# Reading an antibody interface on a DUF2249 protein

An arginine stands out on a loop of the target, a DUF2249 domain-containing protein from Pseudomonadota, putting a positive charge beside a patch of leucines and prolines. The binder is an antibody Fv. Every structure and outcome here is a computational prediction, and none comes from an assay.

Target: MSQERVLDVRGLEPPEPLERVLDAVATLQPGERVRMIHHREPCLLYPLLSKRGFNHLAEAKSEDHHEILIWRKGDAAAAPYGLQE

Starting Fv: VH: EVQLVESGGDLVKPGGSLKLSCAASGFTFSDSIMSWVRQTPDKRLEWVATISDDGSETYYPDTVKGRFTISRDNAKNTLYLQMSSLKSEDTAMYYCTRNYYDDDFRLDVIDYWGQGTSVTVSS VL: NIMMTQSPSSLAVSAGEKVTMNCKSSQSILDKVTGTNYLAWYQQKPGQSPKLLIYWEFIRASGVPDRFTGSGSGTDFTLTISSVQTEDLAVYYCHQFDFGSPQTFGGGTKLEIK

Structure prediction before any mutation:
């Protein structure tokens, strides 16, 4: 059972986008993932997430609309499309 | 692909002036934070100046503040360092550097260094 | 300003050996928001400009081999090369950086291959 928590960080003043995404992923339960909404792809965030034990999948919805899925490594139930990462 | 090419290094006398240029290509220059870092003859690295992407903010260490001015021309993809009141301790290889920067997350890293231009201050 | 002190100033090892070099900051460089230290390592081979090796204490830059590992505890930071290769001959610098703040570099560690 995957559950998705939506986190929209568009328009927030730094460092609030980072604080919110780190808080959201720190509280992830088994089978749960975050869908973060942002106006561009946050490439520098990905190594930080990986070191903290999270996988990501980036989805570009449009030029100014990106969605990044984030879930715990080893949590197959939380992985998008039922895939284990 | 990313290229930073410095020029303008020379031999100058103490008290003299010199202007360095850095020509940038292979990336969107106007979106990047840029810096100058120098390497002295003893191989120490010292930060010299930083300028924001639109040029509205500049930062300097006390050792060069008031003597050096960093500037940029985004239409020409060029970074500058105007140096005045030069001292023998300003002798160094001067590197132009790019910061890969994500302003929404306040994450950055210096990810590219030019080849440097040599400045010698000697009487 | 935060002082960065590197040790040793130089060392020589045989290819295949493990190498550890250290960097110490005079005060905390921990970013409270990210929970990471804003500490980078650069490699400068003879006749070349510095190249980014490690950032945020432990993240390898793109294309950097797995034998390079960054780590740290408190204000003490370590670069480890698990099996030194001949092309690793260089000077290694640690660097603390935060946008809008003074930046400082360590004095460097010169690695030589016997």
């Amino acid at each position: 059972m995957s559950q998705e928590r939506v986190l929209d960080v568009r328009g927030l003043e730094p460092p609030e986008p980072l604080e919110r995404v780190l808080d959201a992923v720190a509280t992830l339960q088994p089978g749960e993932r975050v869908r973060m909404i942002h106006h561009r792809e946050p490439c520098l965030l990905y190594p930080l997430l990986s070191k903290r034990g999270f996988n990501h999948l980036a989805e570009a919805k449009s030029e100014d609309h990106h969605e990044i899925l984030i879930w715990r490594k080893g949590d197959a139930a939380a992985a998008p499309y039922g895939l284990q990462e | 692909e990313v290229q930073l090419v410095e020029s303008g290094g020379d031999l100058v006398k103490p008290g003299g002036s010199l202007k360095l240029s850095c020509a940038a290509s292979g990336f969107t220059f106007s979106d990047s934070i840029m810096s100058w870092v120098r390497q002295t003859p003893d191989k120490r690295l010292e930060w010299v100046a930083t300028i924001s992407d639109d040029g509205s903010e500049t930062y300097y260490p006390d050792t060069v503040k008031g003597r050096f001015t960093i500037s940029r021309d985004n239409a020409k993809n060029t970074l500058y360092l105007q140096m005045s009141s030069l001292k023998s301790e300003d002798t160094a290889m001067y590197y132009c550097t790019r910061n890969y920067y994500d302003d929404d997350f306040r994450l950055d890293v210096i990810d590219y260094w030019g080849q440097g231009t040599s400045v010698t201050v000697s009487s | 300003n935060i002082m960065m002190t590197q040790s040793p100033s130089s060392l020589a090892v045989s290819a295949g050996e493990k190498v550890t070099m250290n960097c110490k900051s005079s005060q905390s460089i921990l970013d409270k928001v990210t929970g990471t230290n804003y500490l980078a390592w650069y490699q400068q081979k003879p006749g070349q400009s510095p190249k980014l090796l490690i950032y945020w204490e432990f993240i390898r830059a793109s294309g950097v081999p797995d034998r390079f590992t960054g780590s740290g505890s408190g204000t003490d930071f370590t670069l480890t090369i698990s099996s030194v290769q001949t092309e690793d001959l260089a000077v290694y610098y640690c660097h603390q950086f935060d946008f809008g703040s003074p930046q400082t570099f360590g004095g460097g560690t010169k690695l030589e291959i016997k």

H: and L: mark the heavy and light chains, and residues without a prefix belong to the target. Numbering runs sequentially along each chain. Each variant is built on, and compared with, the best design so far, called the reference.

At the start, CDR-H3 meets Arg40, His38 and the hydrophobic surface around Leu18 and Leu44. CDR-L1 and CDR-L2 cover the helical stretch from Pro47 to Arg52.

## The CDR-H3 tip and CDR-L1

What does H:F105L + L:T36Y + L:Y55L do to predicted binding?

It is reduced. H:Phe105 had nestled among Pro17, Leu18, Met36, His38, Pro42 and Leu45, while L:Thr36 grazed Leu48 and framework residue L:Tyr55 grazed Pro47. The variant has no reliably modelled pose. Leucine may fill the ring's space poorly, but any of the changes could be responsible.

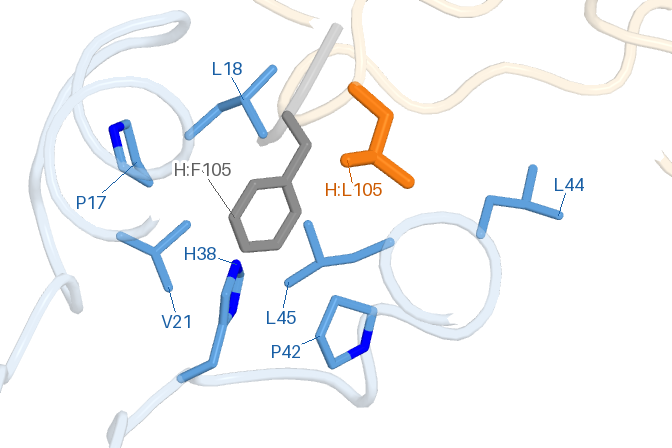
H:F105L near Pro17, Leu18, His38 and Leu45, with the old side chain gray, the new one orange and target residues blue. These views use one predicted model apiece and draw its polar contacts as dashes; the text goes by what most predictions agree on, which may be fewer bonds.

How does H:F105Y + L:G35D compare with the reference?

It scores above it and becomes the new reference. H:Tyr105 keeps Leu18, Pro42 and Leu45, adds Leu44 and hydrogen-bonds to His38, which loses its bond to H:Asp104. L:Gly35 only brushed Arg52, whereas L:Asp35 makes a backbone hydrogen bond with Lys51. An acid plausibly suits this basic stretch, though neither change is tested alone.

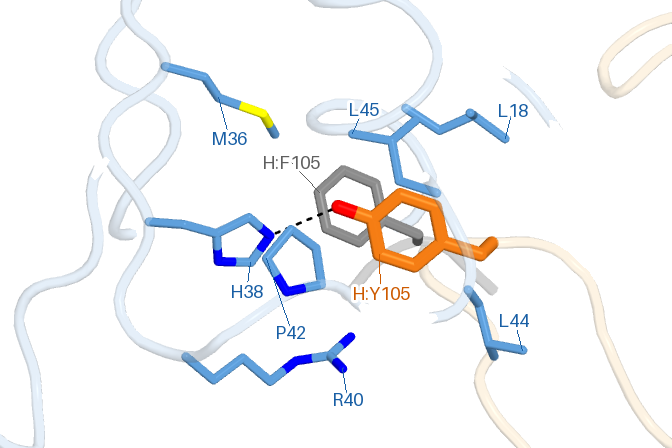
H:F105Y among Leu18, His38, Pro42, Leu44 and Leu45.

What follows from H:Y100W + L:T34I?

Predicted binding is essentially unchanged, so the reference stays. Tryptophan at H:100 lies against Leu44 as tyrosine did. In CDR-L1, L:Ile34 retains the Leu48 contact and the backbone hydrogen bond to Arg52, and also reaches Leu18. The added hydrophobic bulk seems tolerated without being useful.

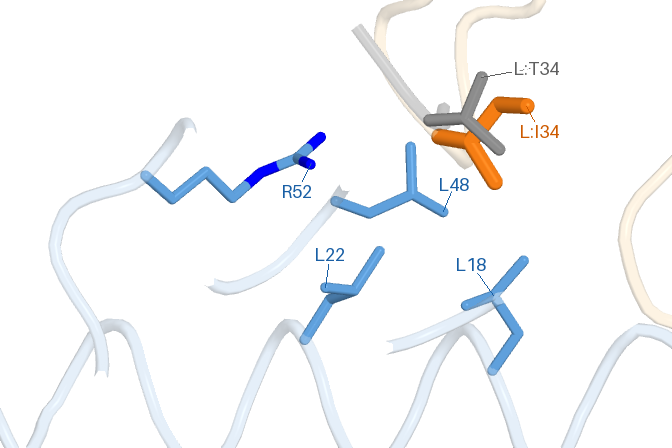
L:T34I beside Leu18, Leu48 and Arg52.

How does H:Y105M fare?

The modelled interface deteriorates. Methionine turns toward Pro17, Leu18 and Met36, giving up tyrosine's contacts with Pro42, Leu44 and Leu45 and its hydrogen bond to His38. H:Asp104 shifts from Pro14 toward His38 and His39. With only one change made, the inference is that a broad ring suits this surface better than a flexible chain.

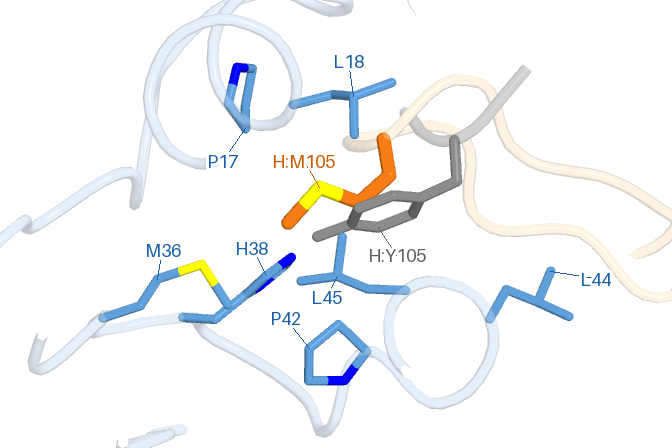
H:Y105M with Pro17, Leu18, Met36, Pro42 and Leu45.

## The acidic run of CDR-H3

What is the effect of H:D104E?

Predicted binding is improved, and the change is carried forward. Aspartate touched Pro14 and formed a salt bridge with Arg40. Glutamate does both, and also meets Pro17 and hydrogen-bonds to His38, while H:Tyr105 lets go of His38 and Pro42. The extra methylene probably helps the acid serve both polar partners while resting against proline.

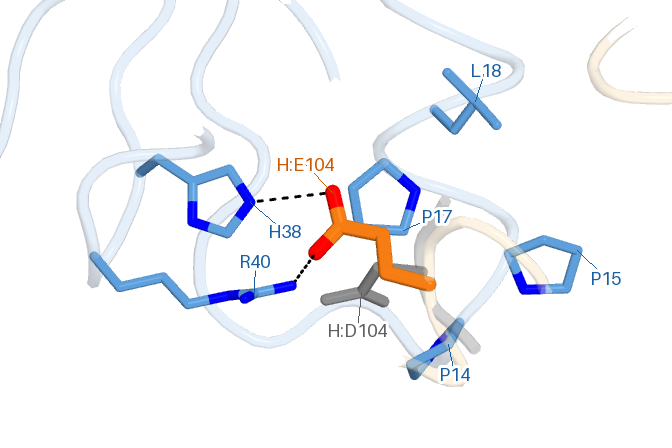
H:D104E with Pro14, Pro17, His38 and Arg40.

Where does H:Y100L + H:E104D + H:Y105F stand?

It is inferior by the score. H:Leu100 still touches Leu44, H:Asp104 still engages His38 and Arg40, and H:Phe105 spreads further than tyrosine, reaching Pro17, Val21 and Met36. However, H:Asp102 leaves Leu44, L:Trp56 leaves Leu48, and L:Asp35 loses its bond to Lys51. Gains around one residue can evidently come with losses elsewhere.

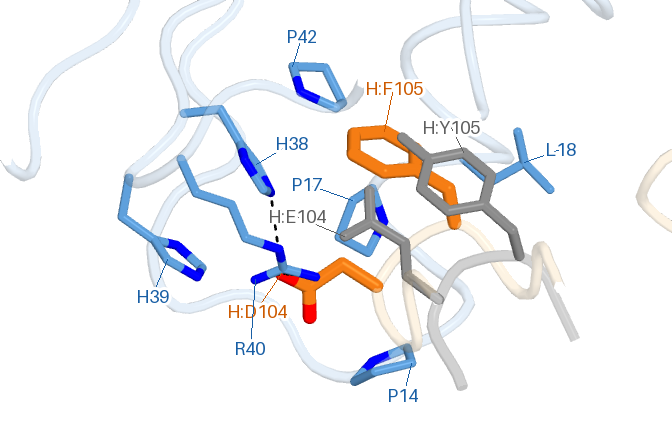
H:Y105F and H:E104D near Pro17, Leu18, His38, Arg40 and Pro42.

What happens with H:D102W?

Predicted binding is sharply reduced. H:Asp102 had formed a salt bridge with Arg40 while touching Leu44, and with tryptophan the model finds no dependable pose. This single change removes a charge and adds considerable bulk, and either could explain the loss.

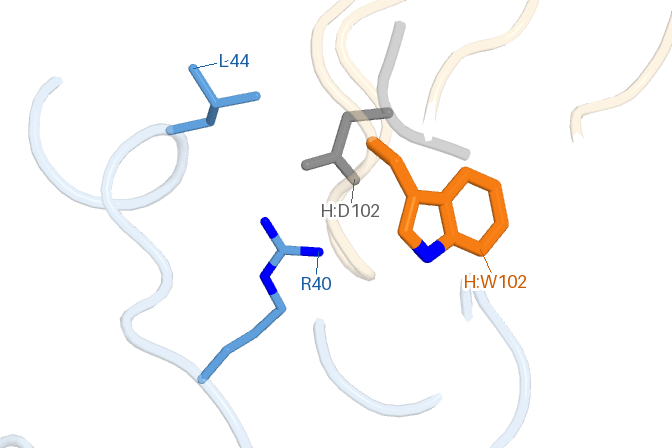
H:D102W beside Arg40 and Leu44.

What does the model make of H:D103Y + H:Y105N + L:W56F?

It finds the variant much less likely to bind. In the reference, H:Asp103 touches Pro14, H:Tyr105 covers Leu18, Leu44 and Leu45, and L:Trp56 in CDR-L2 spans Leu44 and Leu48. The new arrangement is too uncertain to read. A small polar asparagine among leucines is a reasonable suspect, but the other changes may contribute.

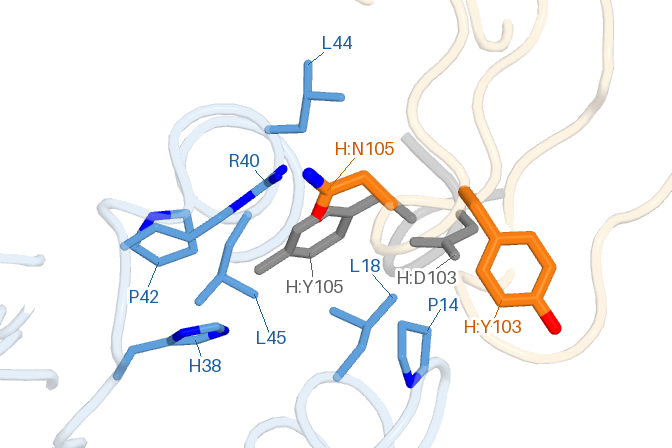
H:Y105N and H:D103Y with Pro14, Leu18, Leu44 and Leu45.

## The leucine patch and its rim

How does the interface respond to H:Y105F + L:T36V?

The modelled interface improves, making this the reference. H:Phe105 holds the same leucines as tyrosine and regains Pro42. L:Val36 settles against Leu48, which threonine only skimmed, and L:Val33 picks up Leu18. Both changes remove a hydroxyl near hydrophobic surface, and the tyrosine had already lost its bond to His38. Either or both may account for the gain.

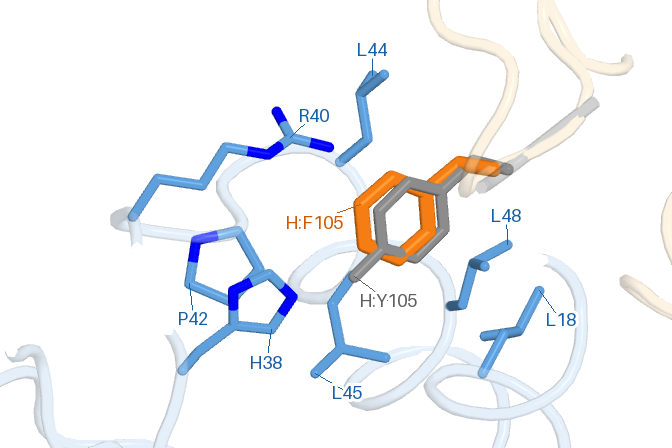
H:Y105F among Leu18, Pro42, Leu44 and Leu45.

What comes of H:E57S + L:I59A?

The variant scores level with the reference and is not kept. Position H:57, in CDR-H2, has no lasting target contact with either residue. Alanine at L:59 nearly loses isoleucine's contact with Pro47, but L:Phe58 now reaches that proline, perhaps compensating. The Lys51 bond of L:Asp35 and the Leu48 contact of L:Val36 also disappear, so neither looks indispensable.

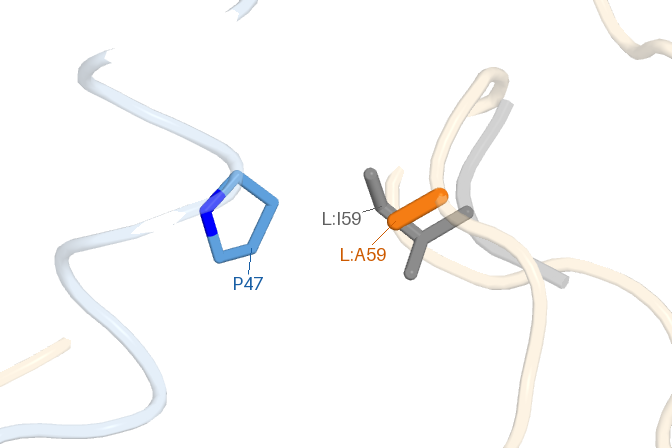
L:I59A next to Pro47.

How does H:D53R + H:Y100F + H:E104D score?

It scores far below the reference. Position H:53 in CDR-H2 stays clear of the target, and H:Phe100 keeps Leu44. H:Asp104 retains the His38 and Arg40 bonds and adds one to His39, but loses Pro17, while CDR-L1 loosens around Leu48 and Lys51. These shifts do not fully explain so large a drop. Exchanging an acid for arginine could be unfavorable opposite a site with basic residues.

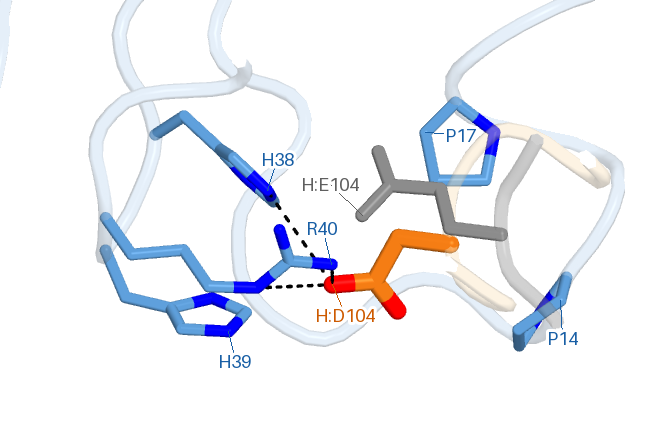
H:E104D with Pro17, His38, His39 and Arg40.

What is the result of H:D103E + H:L107I + L:Y38D?

The variant is superior by the score and takes over as the reference. H:Glu103 touches Pro14 and H:Ile107 touches Leu44, just as their predecessors did, and L:38 in CDR-L1 makes no sustained contact before or after. The gains appear elsewhere, with L:Val33 reaching Pro15 and L:Trp56 reaching Pro47. Subtle loop repositioning or the added negative charge may help, but no single change can be credited.

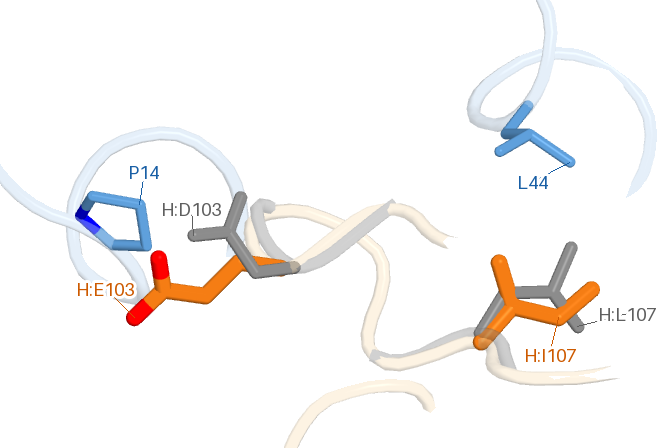
H:L107I and H:D103E with Leu44 and Pro14.

## The CDR-H3 flanks and nearby framework

What does H:R106F + H:I110F do?

It leaves predicted binding about the same, and the reference stands. H:Phe106 meets Pro15, where arginine had no persistent contact, and H:110 remains off the target. H:Phe105 also extends to Leu48. This extra hydrophobic contact brings no evident benefit.

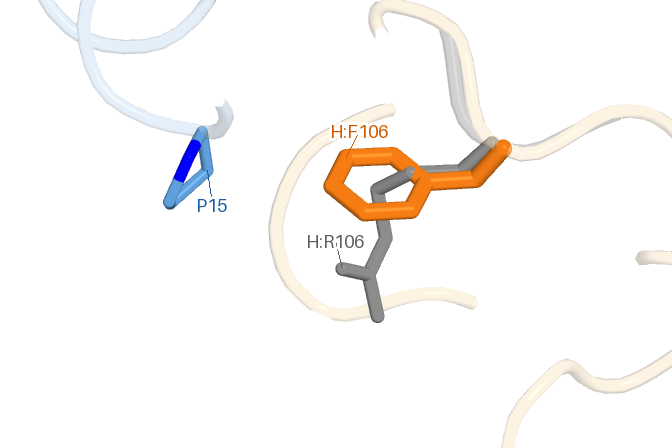
H:R106F beside Pro15.

How does H:F105Y + L:Y55I compare?

The variant is less likely to bind, by the model. H:Tyr105 trades Pro42 for Leu48, and L:Ile55 loses tyrosine's faint contact with Leu44. L:Thr34, L:Asp35 and L:Trp56 each give up a contact too. Since tyrosine at H:105 was part of an earlier gain, either its value depends on its neighbors or the framework change is the costly one.

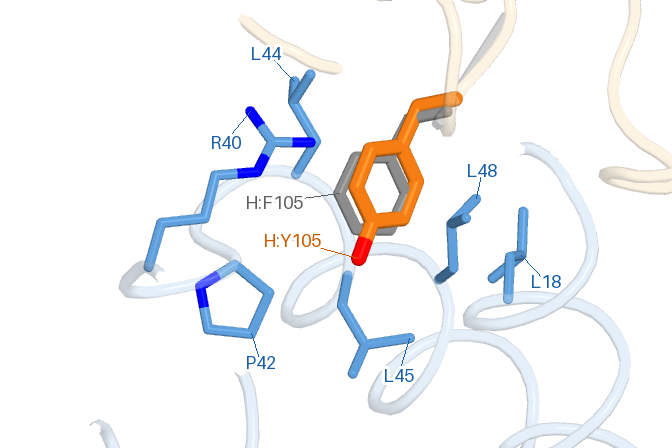
H:F105Y among Leu18, Pro42, Leu44, Leu45 and Leu48.

What is predicted for H:Y100L + H:E104D + H:V109L?

The modelled interface deteriorates greatly. H:Leu100 keeps Leu44, and H:109 stays away from the target. H:Asp104 holds Pro17 and His38 but loses the Arg40 salt bridge, which H:Glu103 takes up as it leaves Pro14. H:Phe105 loses Pro42, and L:Asp35 its bond to Lys51. Every return to aspartate at H:104 has scored lower, consistent with a preference for glutamate, though each also changed H:Tyr100.

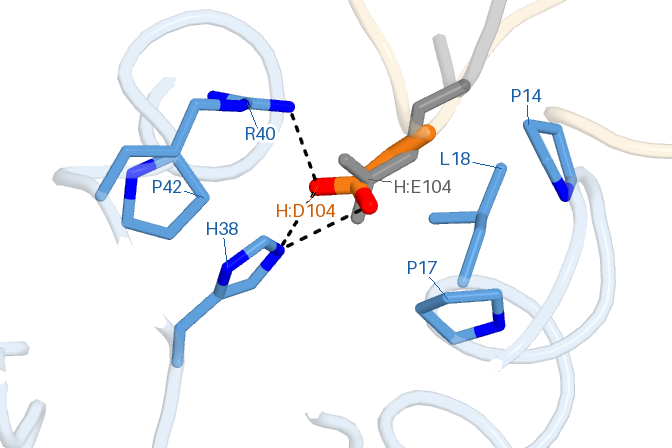
H:E104D with Pro14, Pro17, His38 and Arg40.

## What the target asks of a binder

The best design is the reference reached with H:D103E + H:L107I + L:Y38D, which also carries H:D104E + L:G35D + L:T36V. It scores far above the starting Fv, and its interface is modelled with confidence.

Final Fv: VH: EVQLVESGGDLVKPGGSLKLSCAASGFTFSDSIMSWVRQTPDKRLEWVATISDDGSETYYPDTVKGRFTISRDNAKNTLYLQMSSLKSEDTAMYYCTRNYYDEEFRIDVIDYWGQGTSVTVSS VL: NIMMTQSPSSLAVSAGEKVTMNCKSSQSILDKVTDVNDLAWYQQKPGQSPKLLIYWEFIRASGVPDRFTGSGSGTDFTLTISSVQTEDLAVYYCHQFDFGSPQTFGGGTKLEIK

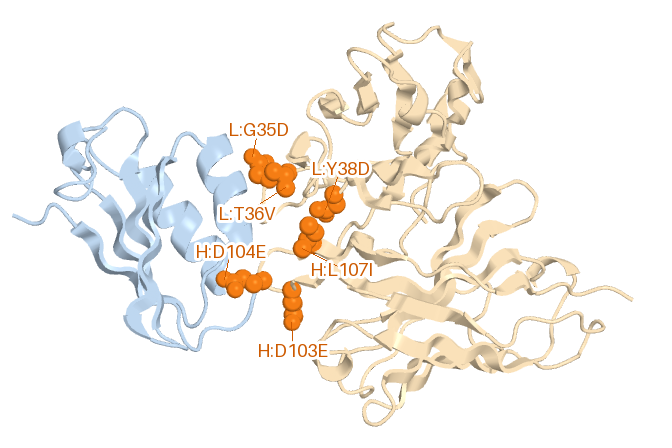
The whole final complex, with the target pale blue, the binder pale orange and side chains that differ from the start as orange spheres.

The predictions favor acids facing Arg40: aspartate at H:102 and glutamate at H:104, which also reaches His38 and Pro17. They favor an aromatic ring at H:105 across Leu18, Pro42, Leu44 and Leu45, with phenylalanine in the best design. H:Tyr100 and H:Ile107 complete the hydrophobic cover of Leu44.

With less direct evidence, they favor nonpolar L:Val36 and L:Trp56 over Leu48, and backbone hydrogen bonds linking L:Thr34 and L:Asp35 to Arg52 and Lys51.

The clearest things to avoid are tryptophan at H:102 and methionine at H:105. Leucine or asparagine at H:105 and shortening H:Glu104 are also suspect, while larger hydrophobic residues at H:100, H:106 and L:34 offer no predicted advantage in the combinations tried.